# Reading an Antibody Interface on a Dehydratase Surface

A phenylalanine on a target helix is the landmark of this site: side chains from both antibody chains meet around it. The target is a beta-hydroxyacyl-ACP dehydratase from Betaproteobacteria, a type of enzyme that removes water during fatty acid synthesis. The structures and the outcomes below are all computed, and no experiment has tested them.

Target sequence: MTRISFTFEADHPAFAGHFPGRPIVPGVQLLDRVEKIAEFECGPCELKVAKFLSPAGPGELLDLEYSVEDGLLSFEIRCGDRRIATGRFSSRTS

Starting binder, an antibody Fv: VH: QVQLVQSGAELKKPGSSVKVSCKASGYTSTDYNINWVKQAPGQGLEWIGRIVFRNGATHYNQDFKDKATLTVDKSTNTAYMELSSLRSEDTAVYYCARATVQKLSDWGQGTLVTVSS VL: DIQMTQSPSTLSASVGDRVTITCKASENIETLLSWYQQKPGKAPKLLIYGASKLETGVPSRFSGSGSGTDFTLTISSLQPDDFATYYCGQYWSKDFTFGQGTKVEVK

Co-folded model of the target and the binder:
Amino acid sequence: MTRISFTFEADHPAFAGHFPGRPIVPGVQLLDRVEKIAEFECGPCELKVAKFLSPAGPGELLDLEYSVEDGLLSFEIRCGDRRIATGRFSSRTS
Amino acid sequence: QVQLVQSGAELKKPGSSVKVSCKASGYTSTDYNINWVKQAPGQGLEWIGRIVFRNGATHYNQDFKDKATLTVDKSTNTAYMELSSLRSEDTAVYYCARATVQKLSDWGQGTLVTVSS
Amino acid sequence: DIQMTQSPSTLSASVGDRVTITCKASENIETLLSWYQQKPGKAPKLLIYGASKLETGVPSRFSGSGSGTDFTLTISSLQPDDFATYYCGQYWSKDFTFGQGTKVEVK
């Protein structure tokens, strides 16, 4: 099990238009971060499943936990005890 | 205990090629990648590329795309780096390293490749 | 391609000194930065990952800080074993990129 921490600062471009007065991290931005890690670990990959369990806001410390088994990256993103997202990426093999 | 053991030093002539091996032991799965790093005499570290051990997927530093070829042999738990068309500036110590969490946590001992006329 | 610039390139210090090495990224890499120690004739050794997380077995006098583009490695009280060359490395992009290195040598 591997753990990586990251944040989206309040001035991050992802918050523009998302949503005035109540900024939240778009789900696609969370997945883009995980995808970079999955491509590093597994090579070219594709998202198999994603669940968005609660919103993440600017400045919140997000913990990504993941493991790789048989070319499948399984992940969970948390903010403290709050579950933000879970999902899986699979390597694209020939 | 995880270990990476590299092949011995090589003395090569310009224009030839060399294949450096990196044998892994102590791993319980094939879900890891091997990264290769160049260090020329008196210089810093330069990342060459990585190979996913399970499926052979590669990603190269653009500067090494036409110089280095990475392969794996799963039956012997060995990764290989082949350097082609050797030139004097290819003289360096070459390291293999296992990445975890995009960090280079386990390093081989290094292989000195010397290219001289 | 993300460029990593370390400073200083060489640092003279005495045992007991507080040593600070900086690493600047050409673009935002969040906290996806690692620090490595290398002694002559030896492979690099991982010290810090995720900008601030201490690798197992690394002495607590080593610490890392920073996020975004500006990162710092600190040795709180330099020991004889700490004279070495230090490299930062980023893994935010698909390419792994190292800084040019900082040699910490005896004063």

The binder has a heavy chain (HC) and a light chain (LC), each numbered sequentially from its first residue. Residues without a chain label belong to the target.

The landmark is Phe40. It sits in a helical stretch with Arg33, Lys36, Ile37, Glu39, Glu41 and Cys42. Beside it lie a strand containing Thr2, Arg3 and Ile4, and an acidic corner formed by Glu69 and Asp70. In the starting model, HC Arg50, HC Ala99 and HC Gln102 pack against Phe40, while HC Asp31 and HC Arg54 work at the acidic corner. On the light chain, Glu30 pairs with Arg33 and Trp92 lies on Lys36.

Each mutant is compared with the parent sequence, meaning the best design so far. A mutation is carried forward only when its mutant replaces that parent.

## The first two heavy-chain loops

If HC R50Y is engineered into this binder, the target is predicted to find it a much looser partner. The parent sequence stays as it was. HC Arg50, in CDR-H2, packs its long, positively charged side chain on Phe40. With tyrosine there, the model no longer places the binder with confidence, so no replacement contact can be read. Tyrosine can still offer an aromatic surface but not a positive charge, and that lost charge may be what matters beside a helix carrying Glu39 and Glu41.

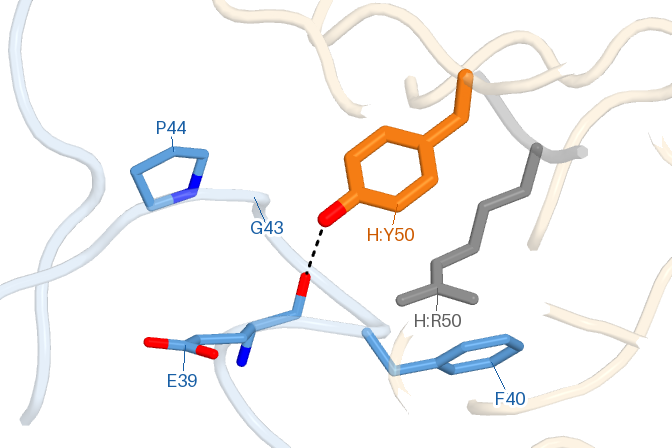
Close-up of HC R50Y, with the old side chain in gray, the new one in orange, and target residues Glu39, Phe40, Gly43 and Pro44 in blue. In every panel, a dashed line is a polar contact in that particular model; some don't hold up in repeat predictions, and the text doesn't count them.

Here's the takeaway for HC D31Y: binding is predicted to deteriorate sharply, and the parent sequence is kept. HC Asp31, in CDR-H1, packs on Val68 and Glu69 and hydrogen-bonds to the backbone of Asp70 and Gly71. It does this despite sitting near the like charge of Asp70. The tyrosine mutant has no reliable modelled placement. A plausible reading is that the small carboxylate earns more from its backbone hydrogen bonds than it pays in repulsion, and that tyrosine cannot take over that role.

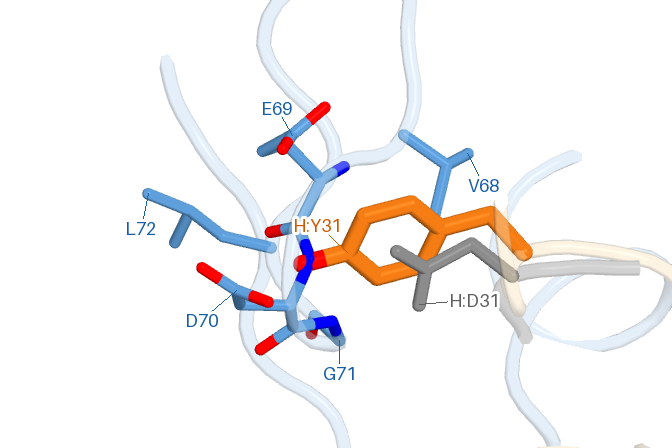
Close-up of HC D31Y laid onto the earlier design's pose, with target residues Val68, Glu69, Asp70, Gly71 and Leu72.

In the HC N35A mutant, the interaction with the target is predicted to be strengthened, so alanine enters the parent sequence. Residue 35 lies in CDR-H1 but has no steady contact with the target, either as asparagine or as alanine. The changes appear next door. HC Asn33 adds a hydrogen bond to the backbone of Glu41, and HC Val101 trades its packing on Thr2 for packing on Ile37 and Phe40. The smaller, nonpolar alanine may let these neighbours settle better, an indirect effect rather than a new contact of its own.

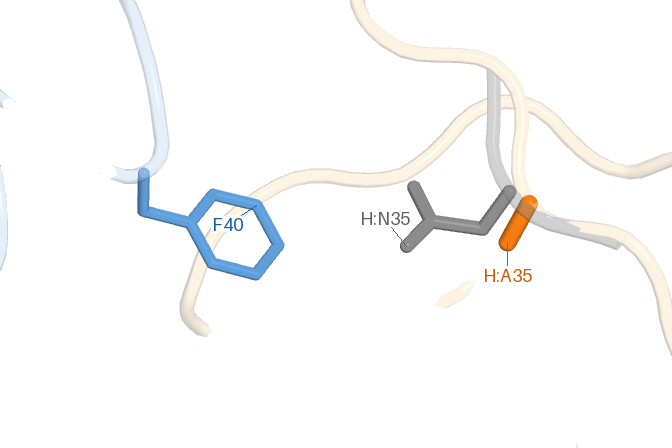
Close-up of HC N35A, with target residue Phe40.

## CDR-L3 and the surroundings of Phe40

If LC Y91W is engineered into this binder, the target is expected to find it an essentially unchanged partner. The mutation is not carried forward. LC Tyr91, in CDR-L3, only grazes Phe40, whereas tryptophan packs on it properly. The neighbouring LC Trp92 also gains a backbone hydrogen bond to Lys36. Across the interface, however, HC Asn55 loses its contacts with Ser91 and Thr93. The gain in aromatic packing may simply be offset by those losses.

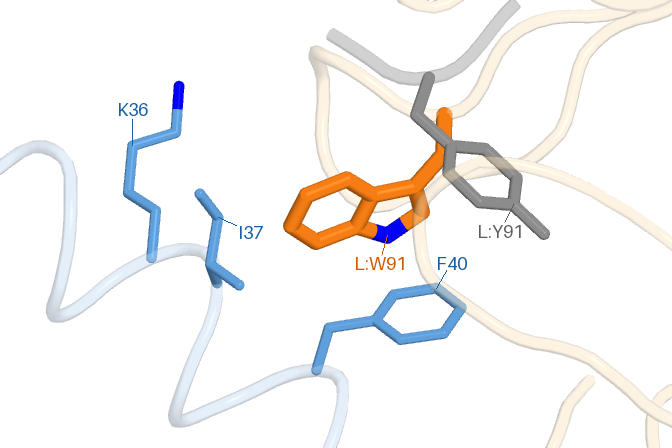
Close-up of LC Y91W, with target residues Lys36, Ile37 and Phe40.

Here's the takeaway for HC N33Q, HC T100R and LC Y91M together: binding is predicted to deteriorate badly, and the parent sequence stands. HC Gln33 packs on Phe40 and keeps a hydrogen bond to its backbone, but loses the one to the backbone of Glu41. HC Arg100, in CDR-H3, forms a salt bridge with Glu41 where threonine made only slight contact. LC Met91 still does little more than graze Phe40. HC Asn55 also lets go of Thr93. An added salt bridge clearly does not guarantee a better prediction, but these contacts don't show which mutation does the harm.

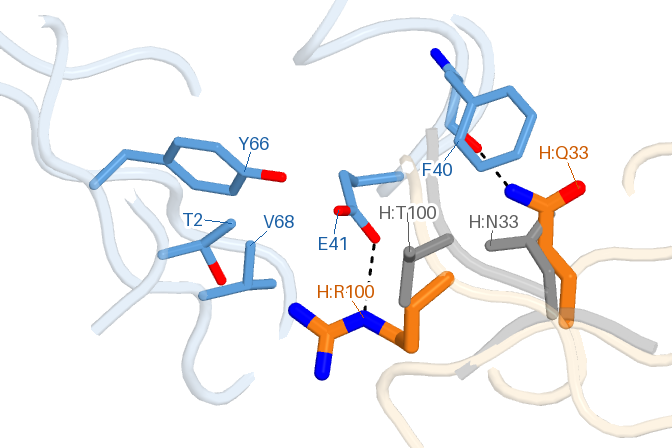
Close-up of HC N33Q and HC T100R, with target residues Thr2, Phe40, Glu41, Tyr66 and Val68.

In the HC V52Y, LC Y91L, LC F96Y mutant, the interaction with the target is predicted to be strengthened, and all three mutations join the parent sequence. HC Val52, in CDR-H2, packs on Cys42 alone; tyrosine reaches Glu41 as well. LC Leu91 touches Phe40 as lightly as tyrosine did, and LC Tyr96 packs on Phe40 just as phenylalanine did. Nearby, HC Arg54 gains a hydrogen bond to the backbone of Asp70, and HC Asn55 exchanges its contacts with Cys42 and Thr93 for the backbone of Arg92. The larger HC Tyr52 may contribute through its wider packing, though the three changes cannot be separated.

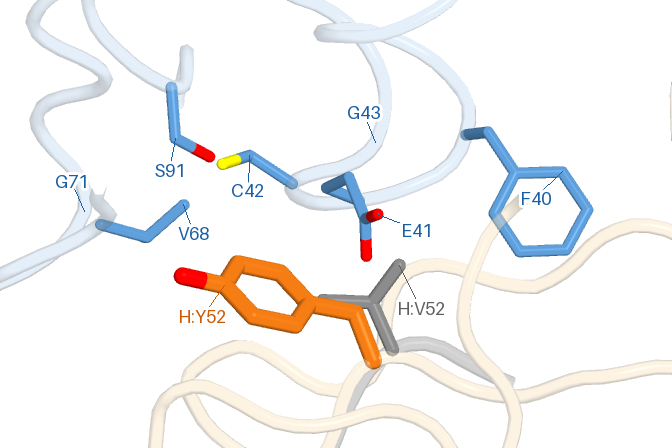
Close-up of HC V52Y, with target residues Phe40, Glu41, Cys42, Gly43, Val68, Gly71 and Ser91.

## CDR-H3 and the strand at Ile4

If HC Q102N, LC K53Q and LC S93D are engineered into this binder, the target is predicted to find it a looser partner. None is carried forward. HC Gln102, in CDR-H3, packs on Ile4; asparagine, one carbon shorter, makes only passing contact there. LC Lys53, in CDR-L2, hydrogen-bonds to the backbone of Arg3, and glutamine loses that contact. LC Asp93 does gain a salt bridge with Lys36, while HC Ala99 drops its packing on Phe40. The new charge pair may not repay the contacts lost elsewhere, but the mutations are untested apart.

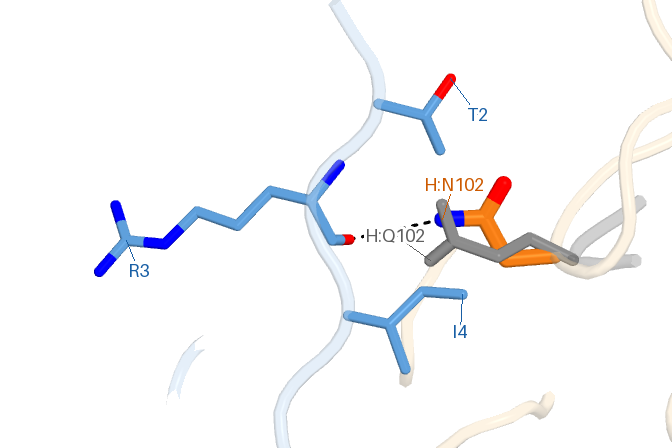
Close-up of HC Q102N, with target residues Thr2, Arg3 and Ile4.

Here's the takeaway for HC V101Y: binding is predicted to hold steady, and valine remains in the parent sequence. HC Val101 packs on Phe40, and its own backbone hydrogen-bonds to Glu41. Tyrosine keeps both contacts and spreads onto Ile4, Lys36 and Ile37. In exchange, HC Asn55 loses the backbone of Arg92, LC Leu32 leaves Ile4, and LC Trp92 leaves Arg33. More surface at one position probably buys little when three others give some up.

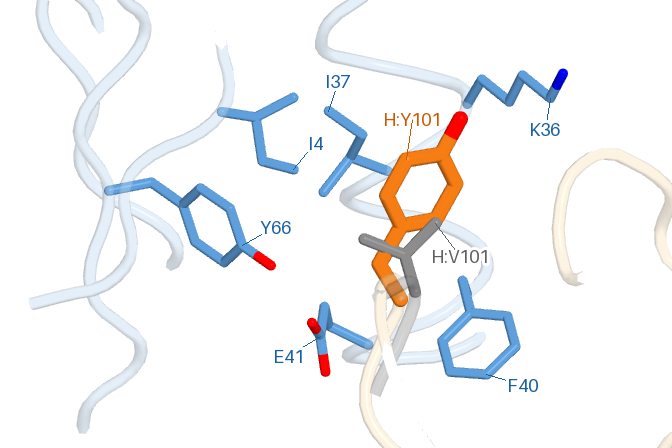
Close-up of HC V101Y, with target residues Ile4, Lys36, Ile37, Phe40, Glu41 and Tyr66.

## From the acidic corner to the helix

In the HC D31V, LC W92Q, LC S93L mutant, the interaction with the target is predicted to be greatly weakened, and the parent sequence is retained. HC Asp31 again starts with its packing on Val68 and Glu69 and its backbone hydrogen bonds at Asp70 and Gly71. LC Trp92 packs on Arg33 and Lys36, while LC Ser93 has no steady contact. The mutant's modelled placement is too uncertain to read any new contact. Valine cannot make the side-chain hydrogen bonds of aspartate, which may contribute, but the loss of tryptophan is a second candidate.

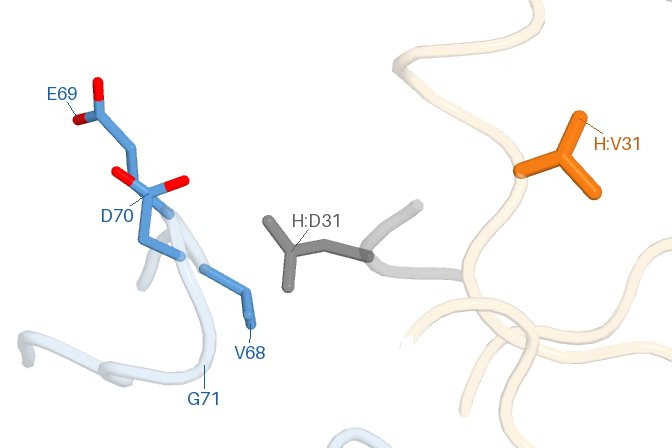
Close-up of HC D31V laid onto the earlier design's pose, with target residues Val68, Glu69, Asp70 and Gly71.

If HC Y52F, HC A99I and HC Q102F are engineered into this binder, the target is predicted to find it a far looser partner. The parent sequence is unchanged. Before mutation, HC Tyr52 packs on Glu41 and Cys42, HC Ala99 on Phe40, and HC Gln102 on Ile4. Afterwards, the model commits to no clear arrangement. All three replacements are nonpolar, and two are bulkier, so crowding or lost polarity could be involved. Nothing here tells the two apart.

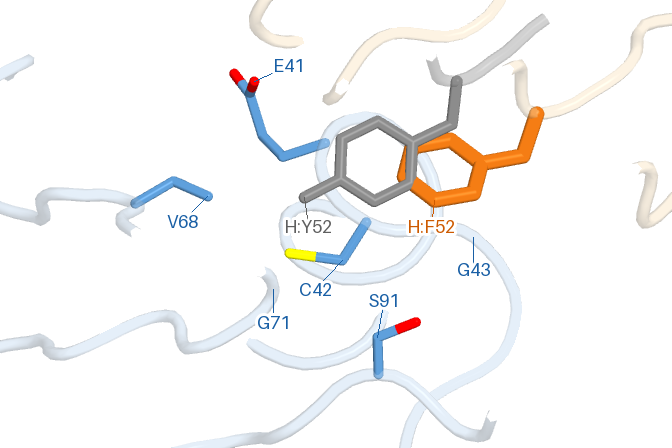
Close-up of HC Y52F, with target residues Glu41, Cys42, Gly43, Val68, Gly71 and Ser91.

Here's the takeaway for HC Y52I, HC N55D and LC Y96N: binding is predicted to deteriorate, and none of the three is kept. HC Ile52 still packs on Cys42 but gives up Glu41. HC Asn55 hydrogen-bonds to Ser91 and to the backbone of Arg92; aspartate swaps both for Thr93. LC Tyr96 packs on Phe40, while the smaller, polar asparagine hardly reaches it. HC Arg54 also loses its backbone hydrogen bond at Asp70. The shared theme is probably thinner contact, with no single mutation to blame.

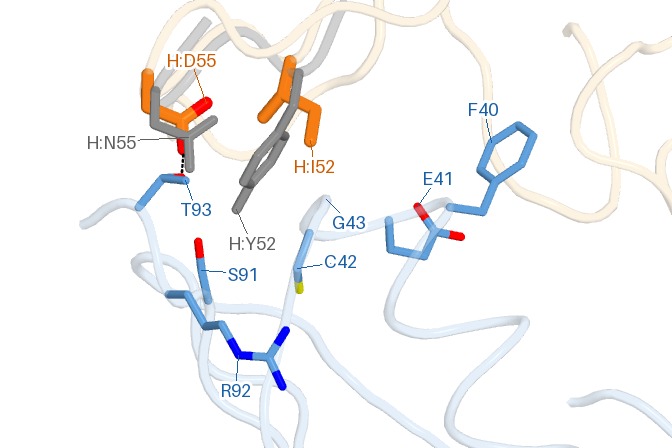
Close-up of HC Y52I and HC N55D, with target residues Phe40, Glu41, Cys42, Gly43, Ser91, Arg92 and Thr93.

## CDR-H3 beside the helix

In the HC L104F mutant, the interaction with the target is predicted to be weakened, so leucine stays. This CDR-H3 residue has no steady target contact before or after mutation. What changes is HC Ala99, which no longer packs on Phe40. The bulkier phenylalanine may disturb the loop from within, an indirect cost.

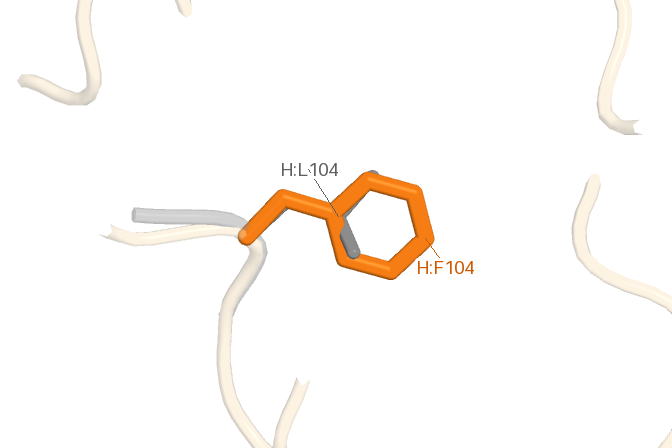
Close-up of HC L104F, with no target residue near enough to be drawn.

If HC Y52Q, HC V101T and LC Y96F are engineered into this binder, the target is predicted to find it a looser partner, and the parent sequence holds. HC Gln52 gains a hydrogen bond to the backbone of Glu41 and still packs on Cys42. HC Thr101 moves its packing from Phe40 to Ile37, keeping its backbone hydrogen bond to Glu41. LC Phe96 packs on Phe40 much as tyrosine does. Meanwhile, HC Asn33 loses the backbone of Glu41 and HC Arg54 that of Asp70, while HC Asn55 shifts from Arg92 to Cys42 and Thr93. The polar gain at residue 52 may not cover these losses.

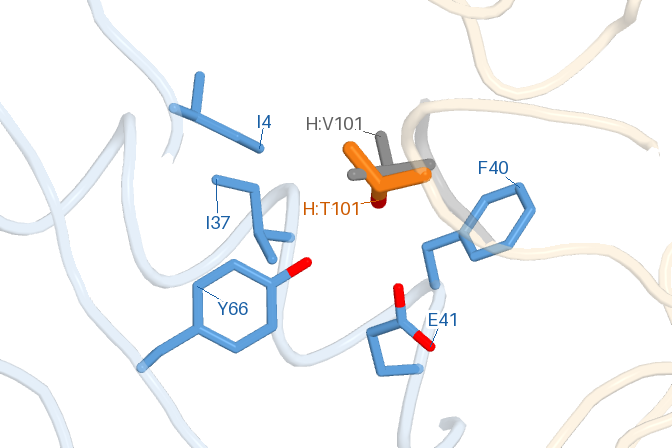
Close-up of HC V101T, with target residues Ile4, Ile37, Phe40, Glu41 and Tyr66.

Here's the takeaway for HC A99L, HC V101W and LC S93N: binding is predicted to deteriorate heavily, and all three are set aside. HC Trp101 covers Ile4, Lys36, Ile37 and Phe40, yet HC Leu99 loses alanine's packing on Phe40. LC Asn93 adds only faint contact. HC Arg50 gains a hydrogen bond to the backbone of Glu39, but HC Arg54, HC Asn55 and LC Leu32 each lose a contact. Two larger side chains so close together may crowd the loop, although the individual effects remain unknown.

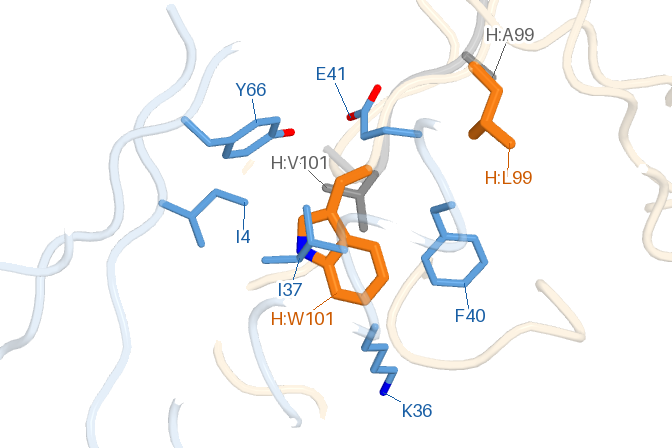
Close-up of HC V101W and HC A99L, with target residues Ile4, Lys36, Ile37, Phe40, Glu41 and Tyr66.

## Charges, aromatics and the central loop

In the HC D31Y, HC R54L, LC W92L mutant, the interaction with the target is predicted to be severely weakened, and the parent sequence survives. HC Arg54 makes a salt bridge with Asp70, hydrogen-bonds to its backbone and packs on Gly71. Leucine can offer only nonpolar packing there. HC Asp31 and LC Trp92 lose their established roles too, and the model settles on no dependable position for the mutant. Removing both charges from the acidic corner is a likely contributor, but not an isolated one.

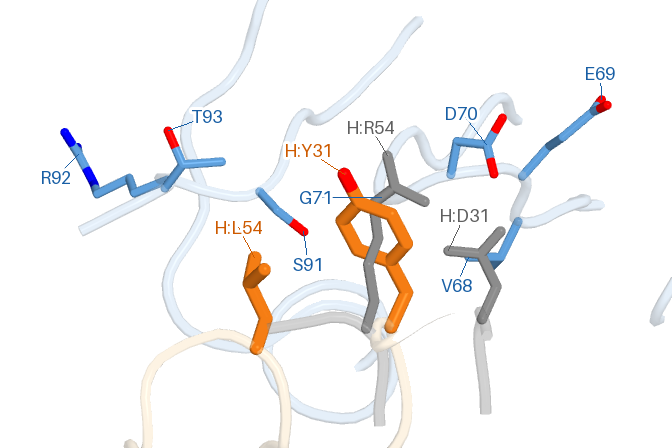
Close-up of HC D31Y and HC R54L, with target residues Val68, Glu69, Asp70, Gly71, Ser91, Arg92 and Thr93.

If HC V101L is engineered into this binder, the target is predicted to find it a looser partner, and valine is retained. Leucine keeps the packing on Phe40 and the backbone hydrogen bond to Glu41, and it adds Ile4 and Ile37. But HC Ala99 loses its place on Phe40. That loss may explain the result: tyrosine at the same position leaves HC Ala99 in contact and is predicted to be neutral.

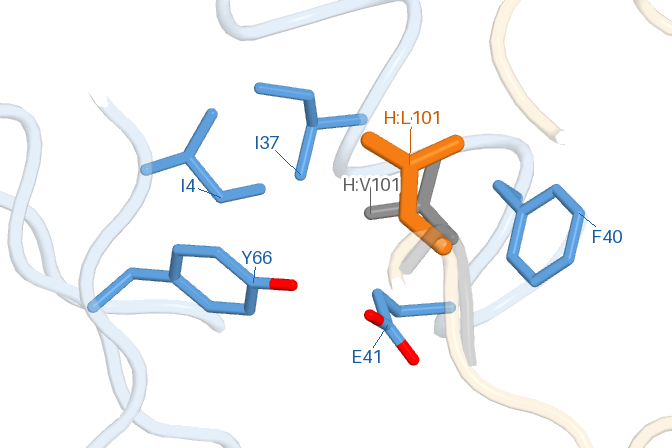
Close-up of HC V101L, with target residues Ile4, Ile37, Phe40, Glu41 and Tyr66.

Here's the takeaway for HC T100Q, HC V101Y and HC Q102F: binding is predicted to deteriorate greatly, leaving the parent sequence in place. HC Gln100 adds a light touch on Thr2. HC Tyr101 packs on Ile4, Ile37 and Phe40, and HC Phe102 on Thr2, Ile4 and Tyr66. HC Arg54, HC Asn55 and LC Leu32 all lose contacts. Since HC V101Y alone is predicted to be neutral, the trouble probably involves the other two mutations or the combination.

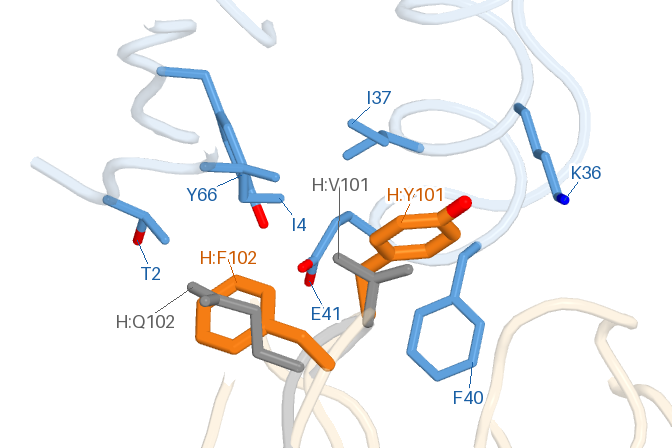
Close-up of HC V101Y and HC Q102F, with target residues Thr2, Ile4, Lys36, Ile37, Phe40, Glu41 and Tyr66.

In the HC R50K, LC E30L, LC L91W mutant, the interaction with the target is predicted to be strengthened, and all three mutations enter the parent sequence. HC Lys50 still packs on Phe40 and adds a hydrogen bond to its backbone. LC Leu30, in CDR-L1, gives up glutamate's salt bridge with Arg33 for slight contact with Phe6 and Arg33. LC Trp91 packs on Phe40, which leucine only brushed. Keeping a positive charge at HC residue 50 while adding aromatic surface at LC residue 91 may outweigh the lost salt bridge, but the shares cannot be assigned.

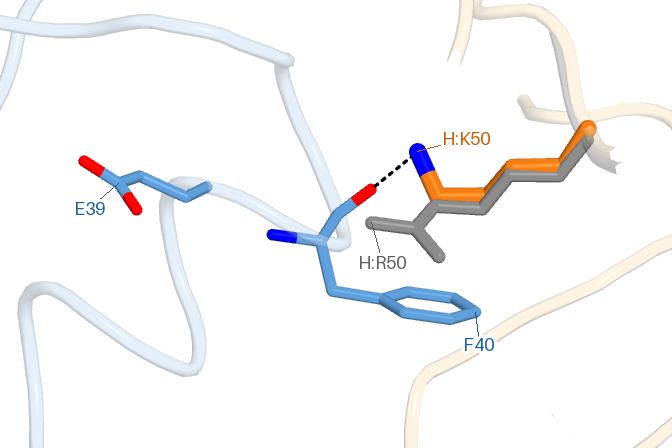
Close-up of HC R50K, with target residues Glu39 and Phe40.

The best design overall is this one, predicted to bind far better than the starting binder. It carries HC N35A, R50K and V52Y, and LC E30L, Y91W and F96Y.

Final binder: VH: QVQLVQSGAELKKPGSSVKVSCKASGYTSTDYNIAWVKQAPGQGLEWIGKIYFRNGATHYNQDFKDKATLTVDKSTNTAYMELSSLRSEDTAVYYCARATVQKLSDWGQGTLVTVSS VL: DIQMTQSPSTLSASVGDRVTITCKASENILTLLSWYQQKPGKAPKLLIYGASKLETGVPSRFSGSGSGTDFTLTISSLQPDDFATYYCGQWWSKDYTFGQGTKVEVK

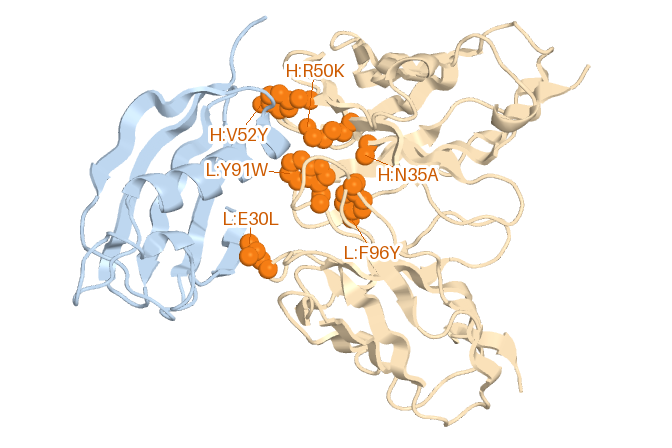
The whole final complex, with the target in pale blue, the binder in pale orange, and the side chains that differ from the start as orange spheres.

## What this target wants from a binder

Around Phe40, the predictions favor a positively charged side chain at HC residue 50: lysine appears in the best design, while tyrosine alone is strongly disfavored. They also favor aromatic LC residues 91 and 96. The support for residue 91 is mixed, since tryptophan is neutral alone and part of a better mutant later. At HC residue 99, small alanine is the safer choice; both larger replacements come in poor combinations.

At the acidic corner, keep HC Asp31. Every replacement tried is strongly disfavored, including tyrosine by itself. HC Arg54 suits Asp70 by charge, though its removal is tested only alongside other changes. HC Tyr52 is the favored choice beside Cys42, again on evidence from combinations.

Along the helix and the Ile4 strand, keep HC Val101, HC Gln102 and LC Trp92. Extra bulk at HC residue 101 ranges from neutral to unfavorable, and HC Phe102 appears only in poor combinations. Residues without direct contact still count: HC Ala35 is favored and HC Phe104 is not. Above all, avoid judging a mutation by its new contact alone. The predictions favor gains that leave the neighbouring contacts in place.